Engineer: What surface does the binder cover?

Analyst: A mostly helical face of a putative bacterial DNA-binding protein, where nonpolar side chains lie among charged ones. The binder is a nanobody. All structures and effects on binding here are computed predictions, not measurements.

Engineer: The target sequence is: MMGKRILEDHDAWMRDDMQYREAYEALEPEFAVAEALVKARSEAGMTQADVAALLGVKQPAVARIEAGKNVSLKTLEKYAKALGRRIKIDLVHI

The starting nanobody is: QVQLVESGGGLVQVGGSLRLSCVVSGSSFDDSLVGWYRQAPGKRREMVADILSEDSTLYAGSVKGRFTISRDNAKKTSYLQMNNVKPEDTGVYYCRLVADYIYWGQGTQVTVSS

In silico complex, binder last:
């Protein structure tokens, strides 16, 4: 939870605090999407090939989806549904 | 236990070349996505390149034609060949592996000097 005080100190902590910088960067949409997808698959005990079979695609396509870059909402929904999950999205203060 | 170890960073003159390596241990490497990211002070970590296979690579526009990503599955290693480097290429370069989980290396510093 990034509170109001953290936002006000943001520039200083990005410059001076490596742990703060790493936590902030983990919130980037690409990285957040990738983490969520891979975590869900791992918790299901599945390989990328297993998910590929469920989605009707080749394993390289799953690897690209799990990188998290430029993944459409439709693709995220299909991926989550294949694993028996649904998507919840929150917009949080910076 | 998965480890990603980057190497090959250092000082390089503008217009020069440098080759970075990322050696992966403790994880299945074949069929994984390997990415190289970089971060300059005060800026966000940005994608430089990634690779699934020799026929499936992506590059950031700022490095196209100058950098080449490759992999050697037998050595569980990815390489980033940096040619014609520019001052804006200065930063910490991180290897990222998307496999059973997502793993990051600790990074290797590249400093481009004039």

Numbering is sequential along each chain, not an antibody scheme, and mutations are always in the binder. Is the variant with leucine 52 to glutamate, leucine 58 to glutamate and alanine 99 to threonine predicted to improve on the start?

Analyst: No, it is a large step backward, with no reliable pose. Both CDR2 leucines originally rest against target Arg64, and the backbone of binder Ala99 hydrogen-bonds to target Arg41. Glutamate might seem a natural partner for arginine, but the leucines may be covering its nonpolar stem. The start remains the reference, meaning the best design so far.

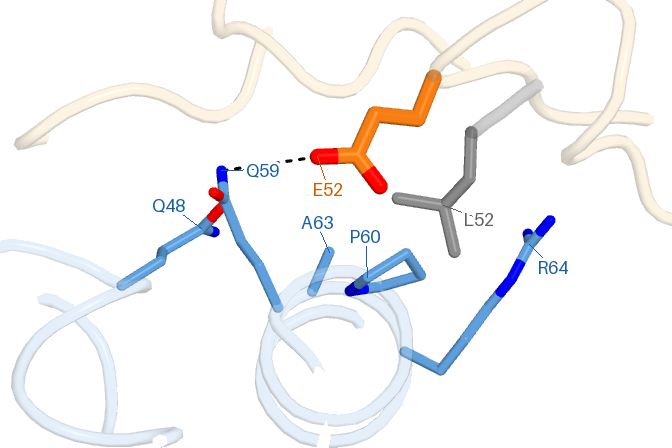
Leucine 52 to glutamate near target Pro60 and Arg64, with the old side chain gray, the new one orange and target residues blue. Dashes in these pictures mark polar contacts in a single prediction; the text goes by what most predictions agree on, which may be fewer bonds.

Engineer: Can aspartate 31 to leucine, leucine 58 to arginine and isoleucine 102 to leucine out-bind the reference?

Analyst: No, the variant is predicted to fall short. Binder Leu102 adds contact with target Glu35, but Arg58 puts positive charge beside target Arg64, and binder Arg96 loses its salt bridge to target Glu30. Either could contribute.

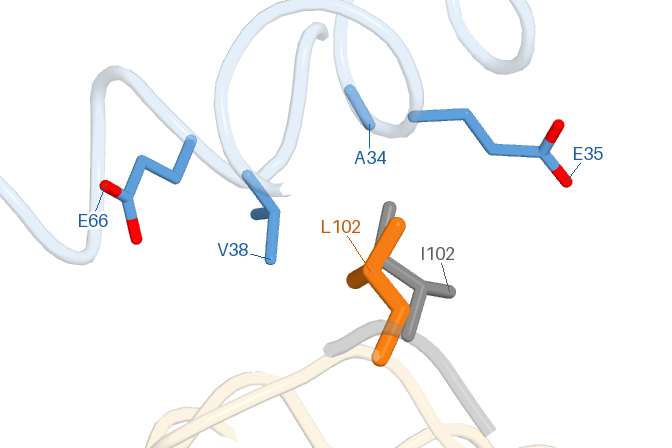
Isoleucine 102 to leucine beside target Ala34, Glu35 and Val38.

Engineer: With leucine 52 to phenylalanine and valine 98 to isoleucine, would you expect a stronger or weaker binder?

Analyst: Stronger, as modelled. The ring at 52 lies against target Gln59, Pro60 and Ala63, where leucine meets Pro60 and Arg64. In CDR3, Ile98 keeps target Glu66 and also reaches Ala67. The added nonpolar contact may outweigh two lost framework hydrogen bonds. Both mutations carry forward.

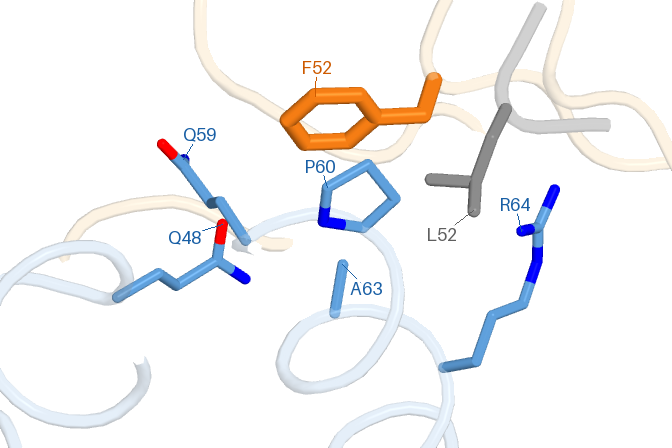
Leucine 52 to phenylalanine near target Gln59, Pro60 and Ala63.

Engineer: Is glutamate 54 to aspartate with isoleucine 102 to serine a predicted improvement?

Analyst: Yes, and it becomes the reference. Position 54 has no lasting contact either way. Binder Ser102 still touches target Val38 and hydrogen-bonds to Glu35, which an isoleucine side chain cannot do. The pose also shifts: binder Arg45 gains a backbone bond with target Ala26, while binder Asp50 loses its salt bridge to target Arg64. The benefit may therefore extend beyond one hydroxyl.

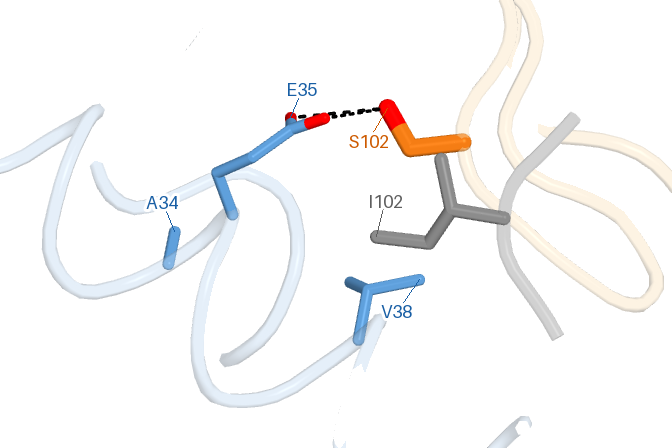
Isoleucine 102 to serine beside target Ala34, Glu35 and Val38.

Engineer: Can arginine 96 to isoleucine with serine 102 to asparagine beat this reference?

Analyst: No, its predicted binding falls far short. In the reference, both CDR3 residues engage target Glu35, Arg96 through a salt bridge and Ser102 through a hydrogen bond. The variant has no dependable pose, plausibly because both partners of that carboxylate change at once.

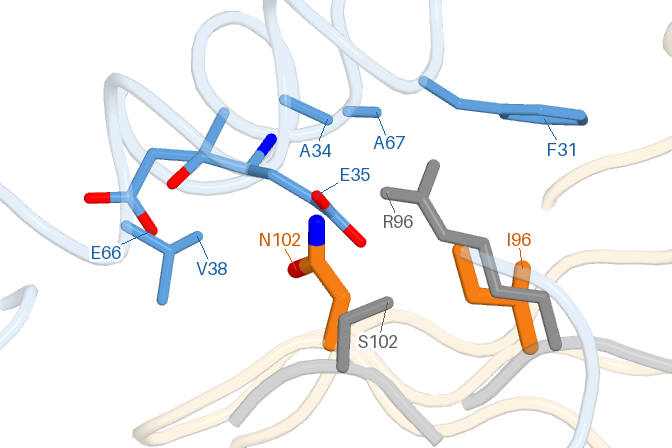
Arginine 96 to isoleucine and serine 102 to asparagine near target Phe31, Glu35 and Val38.

Engineer: Would leucine 33 to phenylalanine with isoleucine 98 to phenylalanine bind more strongly or more weakly?

Analyst: Much more weakly, by prediction. Leu33 in CDR1 sits against target Ala67, and Ile98 against target Val38 and Glu66. Two rings may be too bulky there, though no trustworthy pose emerges to show it.

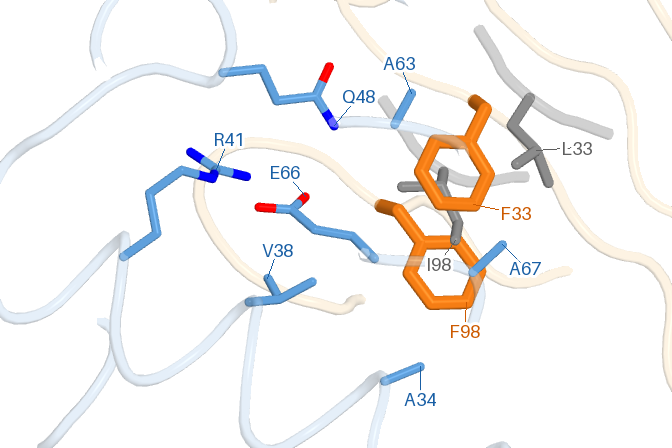
Leucine 33 and isoleucine 98, each to phenylalanine, near target Val38, Glu66 and Ala67.

Engineer: Do aspartate 50 to glutamine, aspartate 100 to glutamate and tyrosine 103 to asparagine improve on the reference?

Analyst: No, they are a large predicted setback. Beforehand, Asp50 only grazes target Ala67, Asp100 makes a backbone hydrogen bond to target Ser42, and Tyr103 has no steady partner. The variant cannot be placed reliably, and these contacts do not explain why.

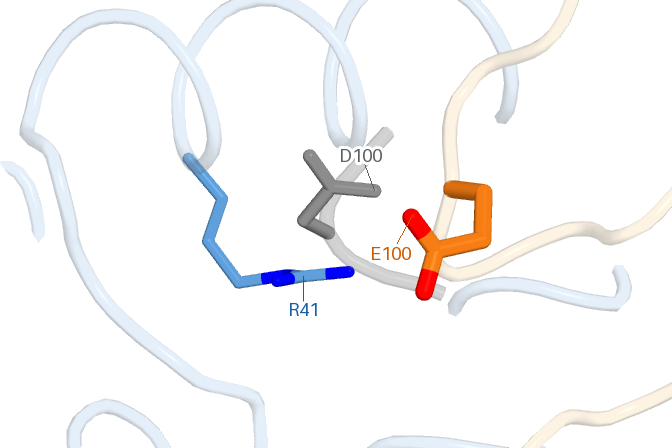
Aspartate 100 to glutamate near target Arg41.

Engineer: Can phenylalanine 52 to leucine with tyrosine 101 to arginine out-bind the reference?

Analyst: No, the prediction is a tie. Binder Tyr101 hydrogen-bonds to target Asp17 and lies along Val38, Lys39 and Ser42, whereas arginine bonds to target Gln19. Leu52 trades target Ala63 and Ala67 for Pro60, and binder Asp50 regains its bridge to target Arg64. Gains and losses may cancel, and the reference stays.

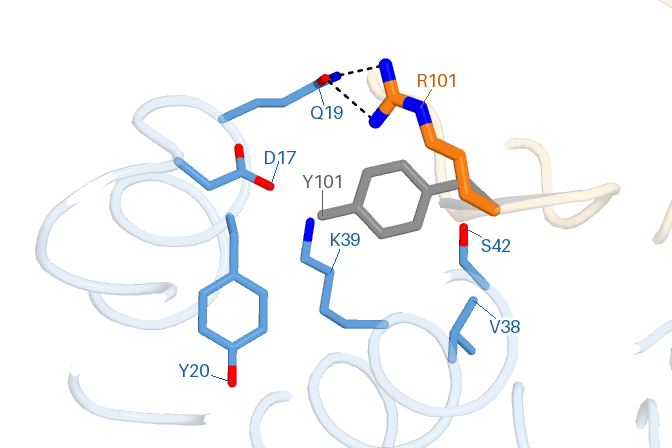
Tyrosine 101 to arginine near target Asp17, Gln19 and Ser42.

Engineer: With those same two mutations plus alanine 99 to serine, is binding stronger or weaker?

Analyst: Neither; it is predicted to be comparable to the reference, which stays. Binder Ser99 keeps the hydrogen bond to target Arg41. That bond uses the binder's backbone, which probably explains why either small side chain serves.

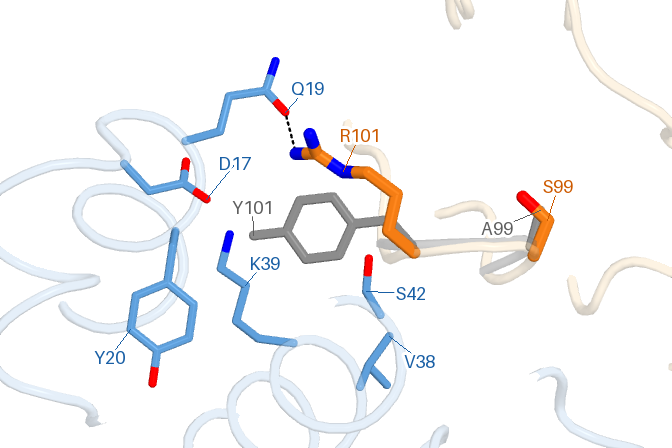
Tyrosine 101 to arginine and alanine 99 to serine, with target Gln19, Val38 and Ser42.

Engineer: Is tyrosine 59 to aspartate with isoleucine 98 to proline expected to be an improvement?

Analyst: No, a large step backward, with no settled pose. Binder Tyr59 only brushes target Lys69, but Ile98 covers target Val38 and Glu66. Proline could sacrifice that contact and distort CDR3, although the new aspartate may also matter.

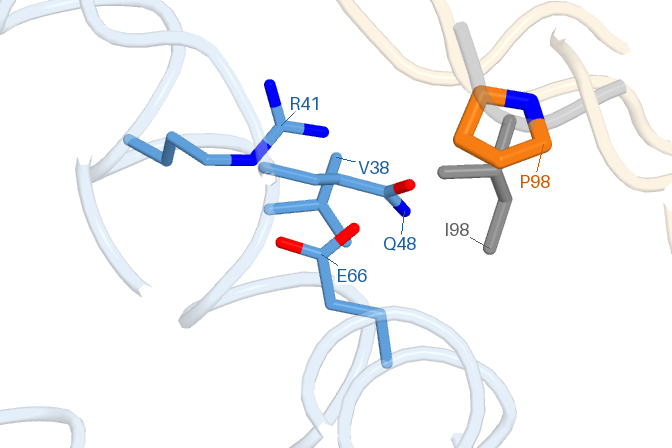
Isoleucine 98 to proline near target Val38, Arg41 and Glu66.

Engineer: Can leucine 33 to phenylalanine with tyrosine 103 to tryptophan outdo the reference?

Analyst: No, it falls far short in the prediction. Binder Phe33 touches target Ala67 just as leucine does, and neither residue at 103 holds a contact, so the contacts leave the drop unexplained.

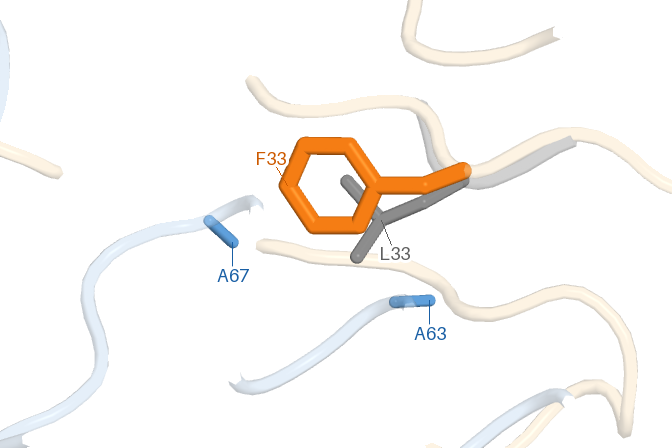
Leucine 33 to phenylalanine beside target Ala63 and Ala67.

Engineer: Would aspartate 30 to serine, tyrosine 59 to tryptophan and tyrosine 101 to asparagine give a stronger or weaker binder?

Analyst: A stronger one is predicted, and all three carry forward. Binder Asn101 exchanges tyrosine's broad contacts for a hydrogen bond and close fit with target Ser42, whose hydroxyl suits a small amide. Position 30 stays out of steady contact, and Trp59 still only skims target Lys69, which binder Leu58 now rests against. No single mutation can take the credit.

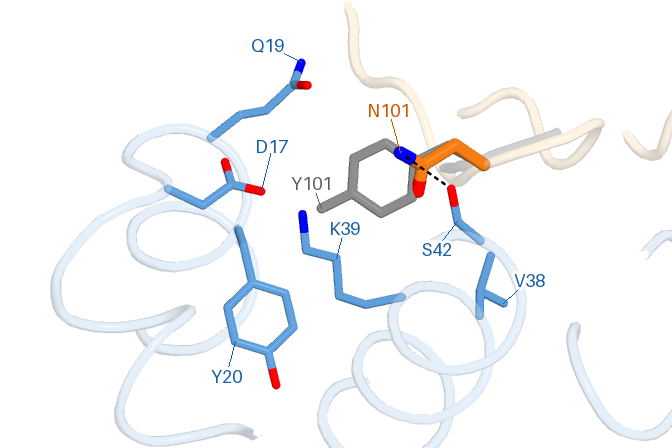
Tyrosine 101 to asparagine near target Asp17, Lys39 and Ser42.

Engineer: Does serine 56 to tryptophan with serine 102 to lysine improve on that?

Analyst: No, predicted binding is far worse, and the pose is uncertain. Binder Ser56 hardly reaches target Arg64, while Ser102 fits against target Glu35 and Val38. Lysine complements glutamate in charge but may be too long here, and tryptophan adds bulk of its own.

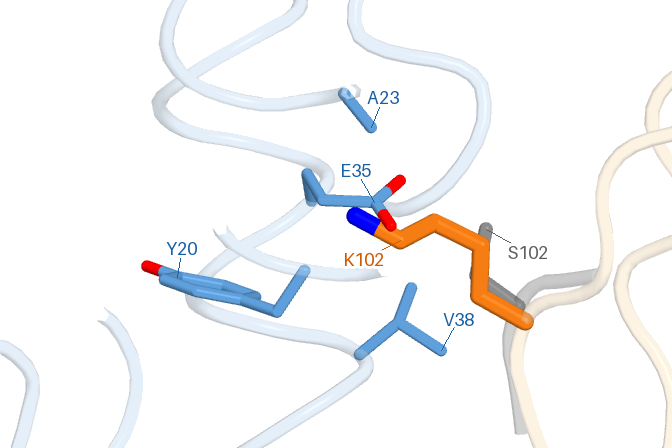
Serine 102 to lysine near target Tyr20, Glu35 and Val38.

Engineer: Can aspartate 50 to tyrosine with leucine 58 to glutamine out-bind the reference?

Analyst: No, it is expected to fall far short. The pose moves: Tyr50 meets target Phe31 instead of grazing Ala67, and Gln58 leaves target Lys69 for a faint touch on Glu30. The new aromatic contact apparently does not compensate for displacing CDR2.

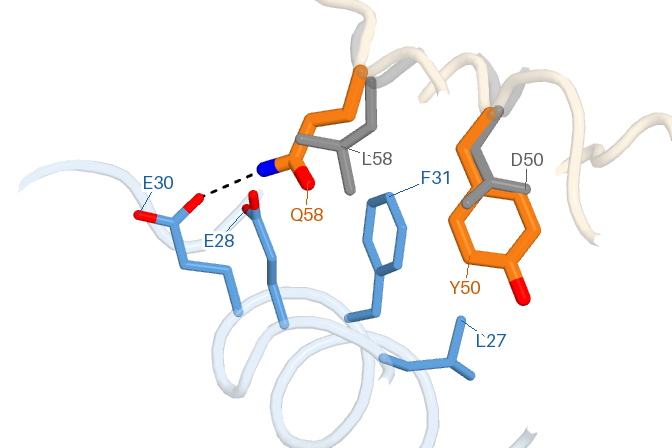
Aspartate 50 to tyrosine and leucine 58 to glutamine near target Glu30 and Phe31.

Engineer: Would leucine 33 to isoleucine, phenylalanine 52 to tyrosine and serine 56 to glutamate strengthen or weaken binding?

Analyst: Weaken it greatly, as computed. Glu56 gains a salt bridge to target Arg64, but positions 33 and 52 both lose target Ala67, and binder Leu58 leaves target Lys69. That lost packing may be worth more than the charge pair.

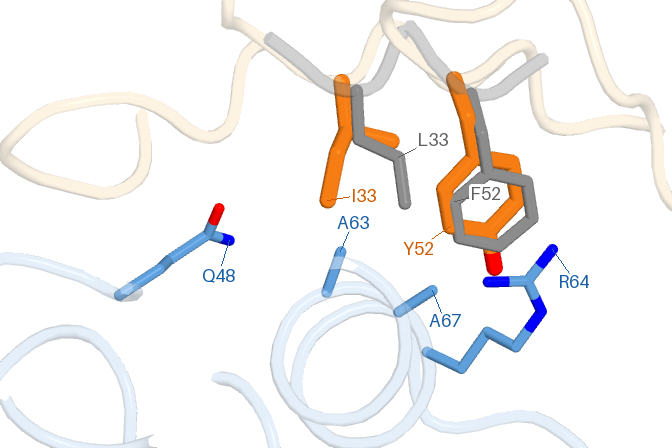
Leucine 33 to isoleucine and phenylalanine 52 to tyrosine near target Ala63, Arg64 and Ala67.

Engineer: Are tryptophan 59 to tyrosine, arginine 96 to methionine and asparagine 101 to tyrosine predicted to improve on the reference?

Analyst: No, they are a large step backward, without a credible pose. Both tyrosines appear in earlier references, so suspicion falls on Met96, which cannot replace arginine's salt bridge to target Glu35. Removing Asn101 from target Ser42 may add to the cost.

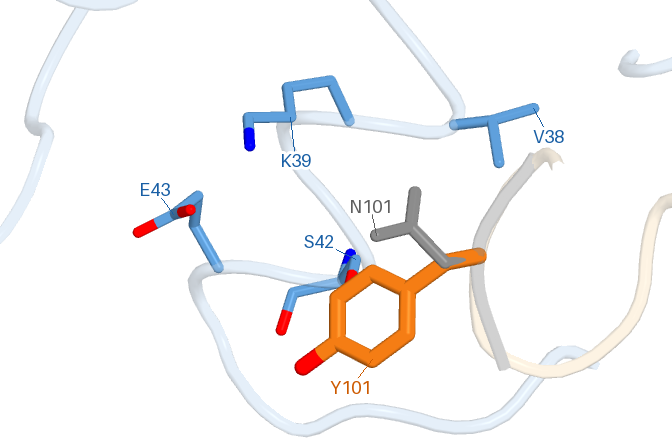
Asparagine 101 to tyrosine near target Val38, Lys39 and Ser42.

Engineer: Which design is best overall?

Analyst: The one carrying Ser30, Phe52, Asp54, Trp59, Ile98, Asn101 and Ser102, predicted to bind far better than the start. Its sequence is: QVQLVESGGGLVQVGGSLRLSCVVSGSSFSDSLVGWYRQAPGKRREMVADIFSDDSTLWAGSVKGRFTISRDNAKKTSYLQMNNVKPEDTGVYYCRLIADNSYWGQGTQVTVSS

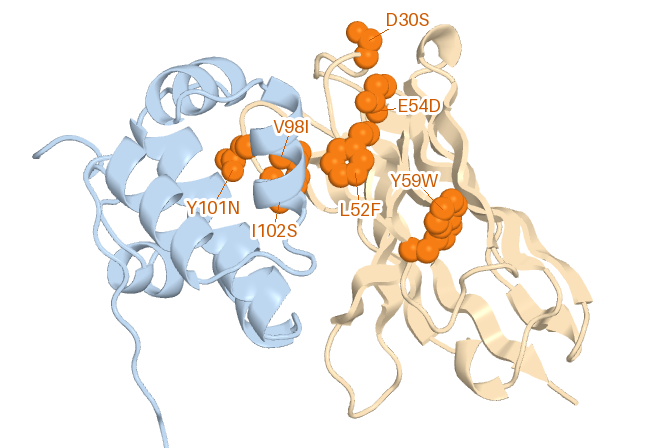
The final complex, with the target pale blue, the binder pale orange and side chains that differ from the start as orange spheres.

Engineer: What does this target want from a binder?

Analyst: The predictions favor a CDR3 that meets target Glu35 with arginine at 96 and a small hydroxyl at 102, covers target Val38 and Glu66 with isoleucine at 98, and offers backbone bonds from 99 and 100 to target Arg41 and Ser42. Position 101 is more permissive, with asparagine in the best design.

They also favor nonpolar cover: binder Leu33 and Phe52 over target Ala67, and binder Leu58 on target Lys69. In the framework, Tyr37, Met47 and Trp104 cover the patch around target Leu27 and Phe31, while binder Arg44 and Arg45 bond to the nearby target backbone.

They disfavor variants that remove binder Arg96, put phenylalanine at 33, phenylalanine or proline at 98 or lysine at 102, or make 58 polar or charged. Those mutations all come in combinations, so each warning is an inference.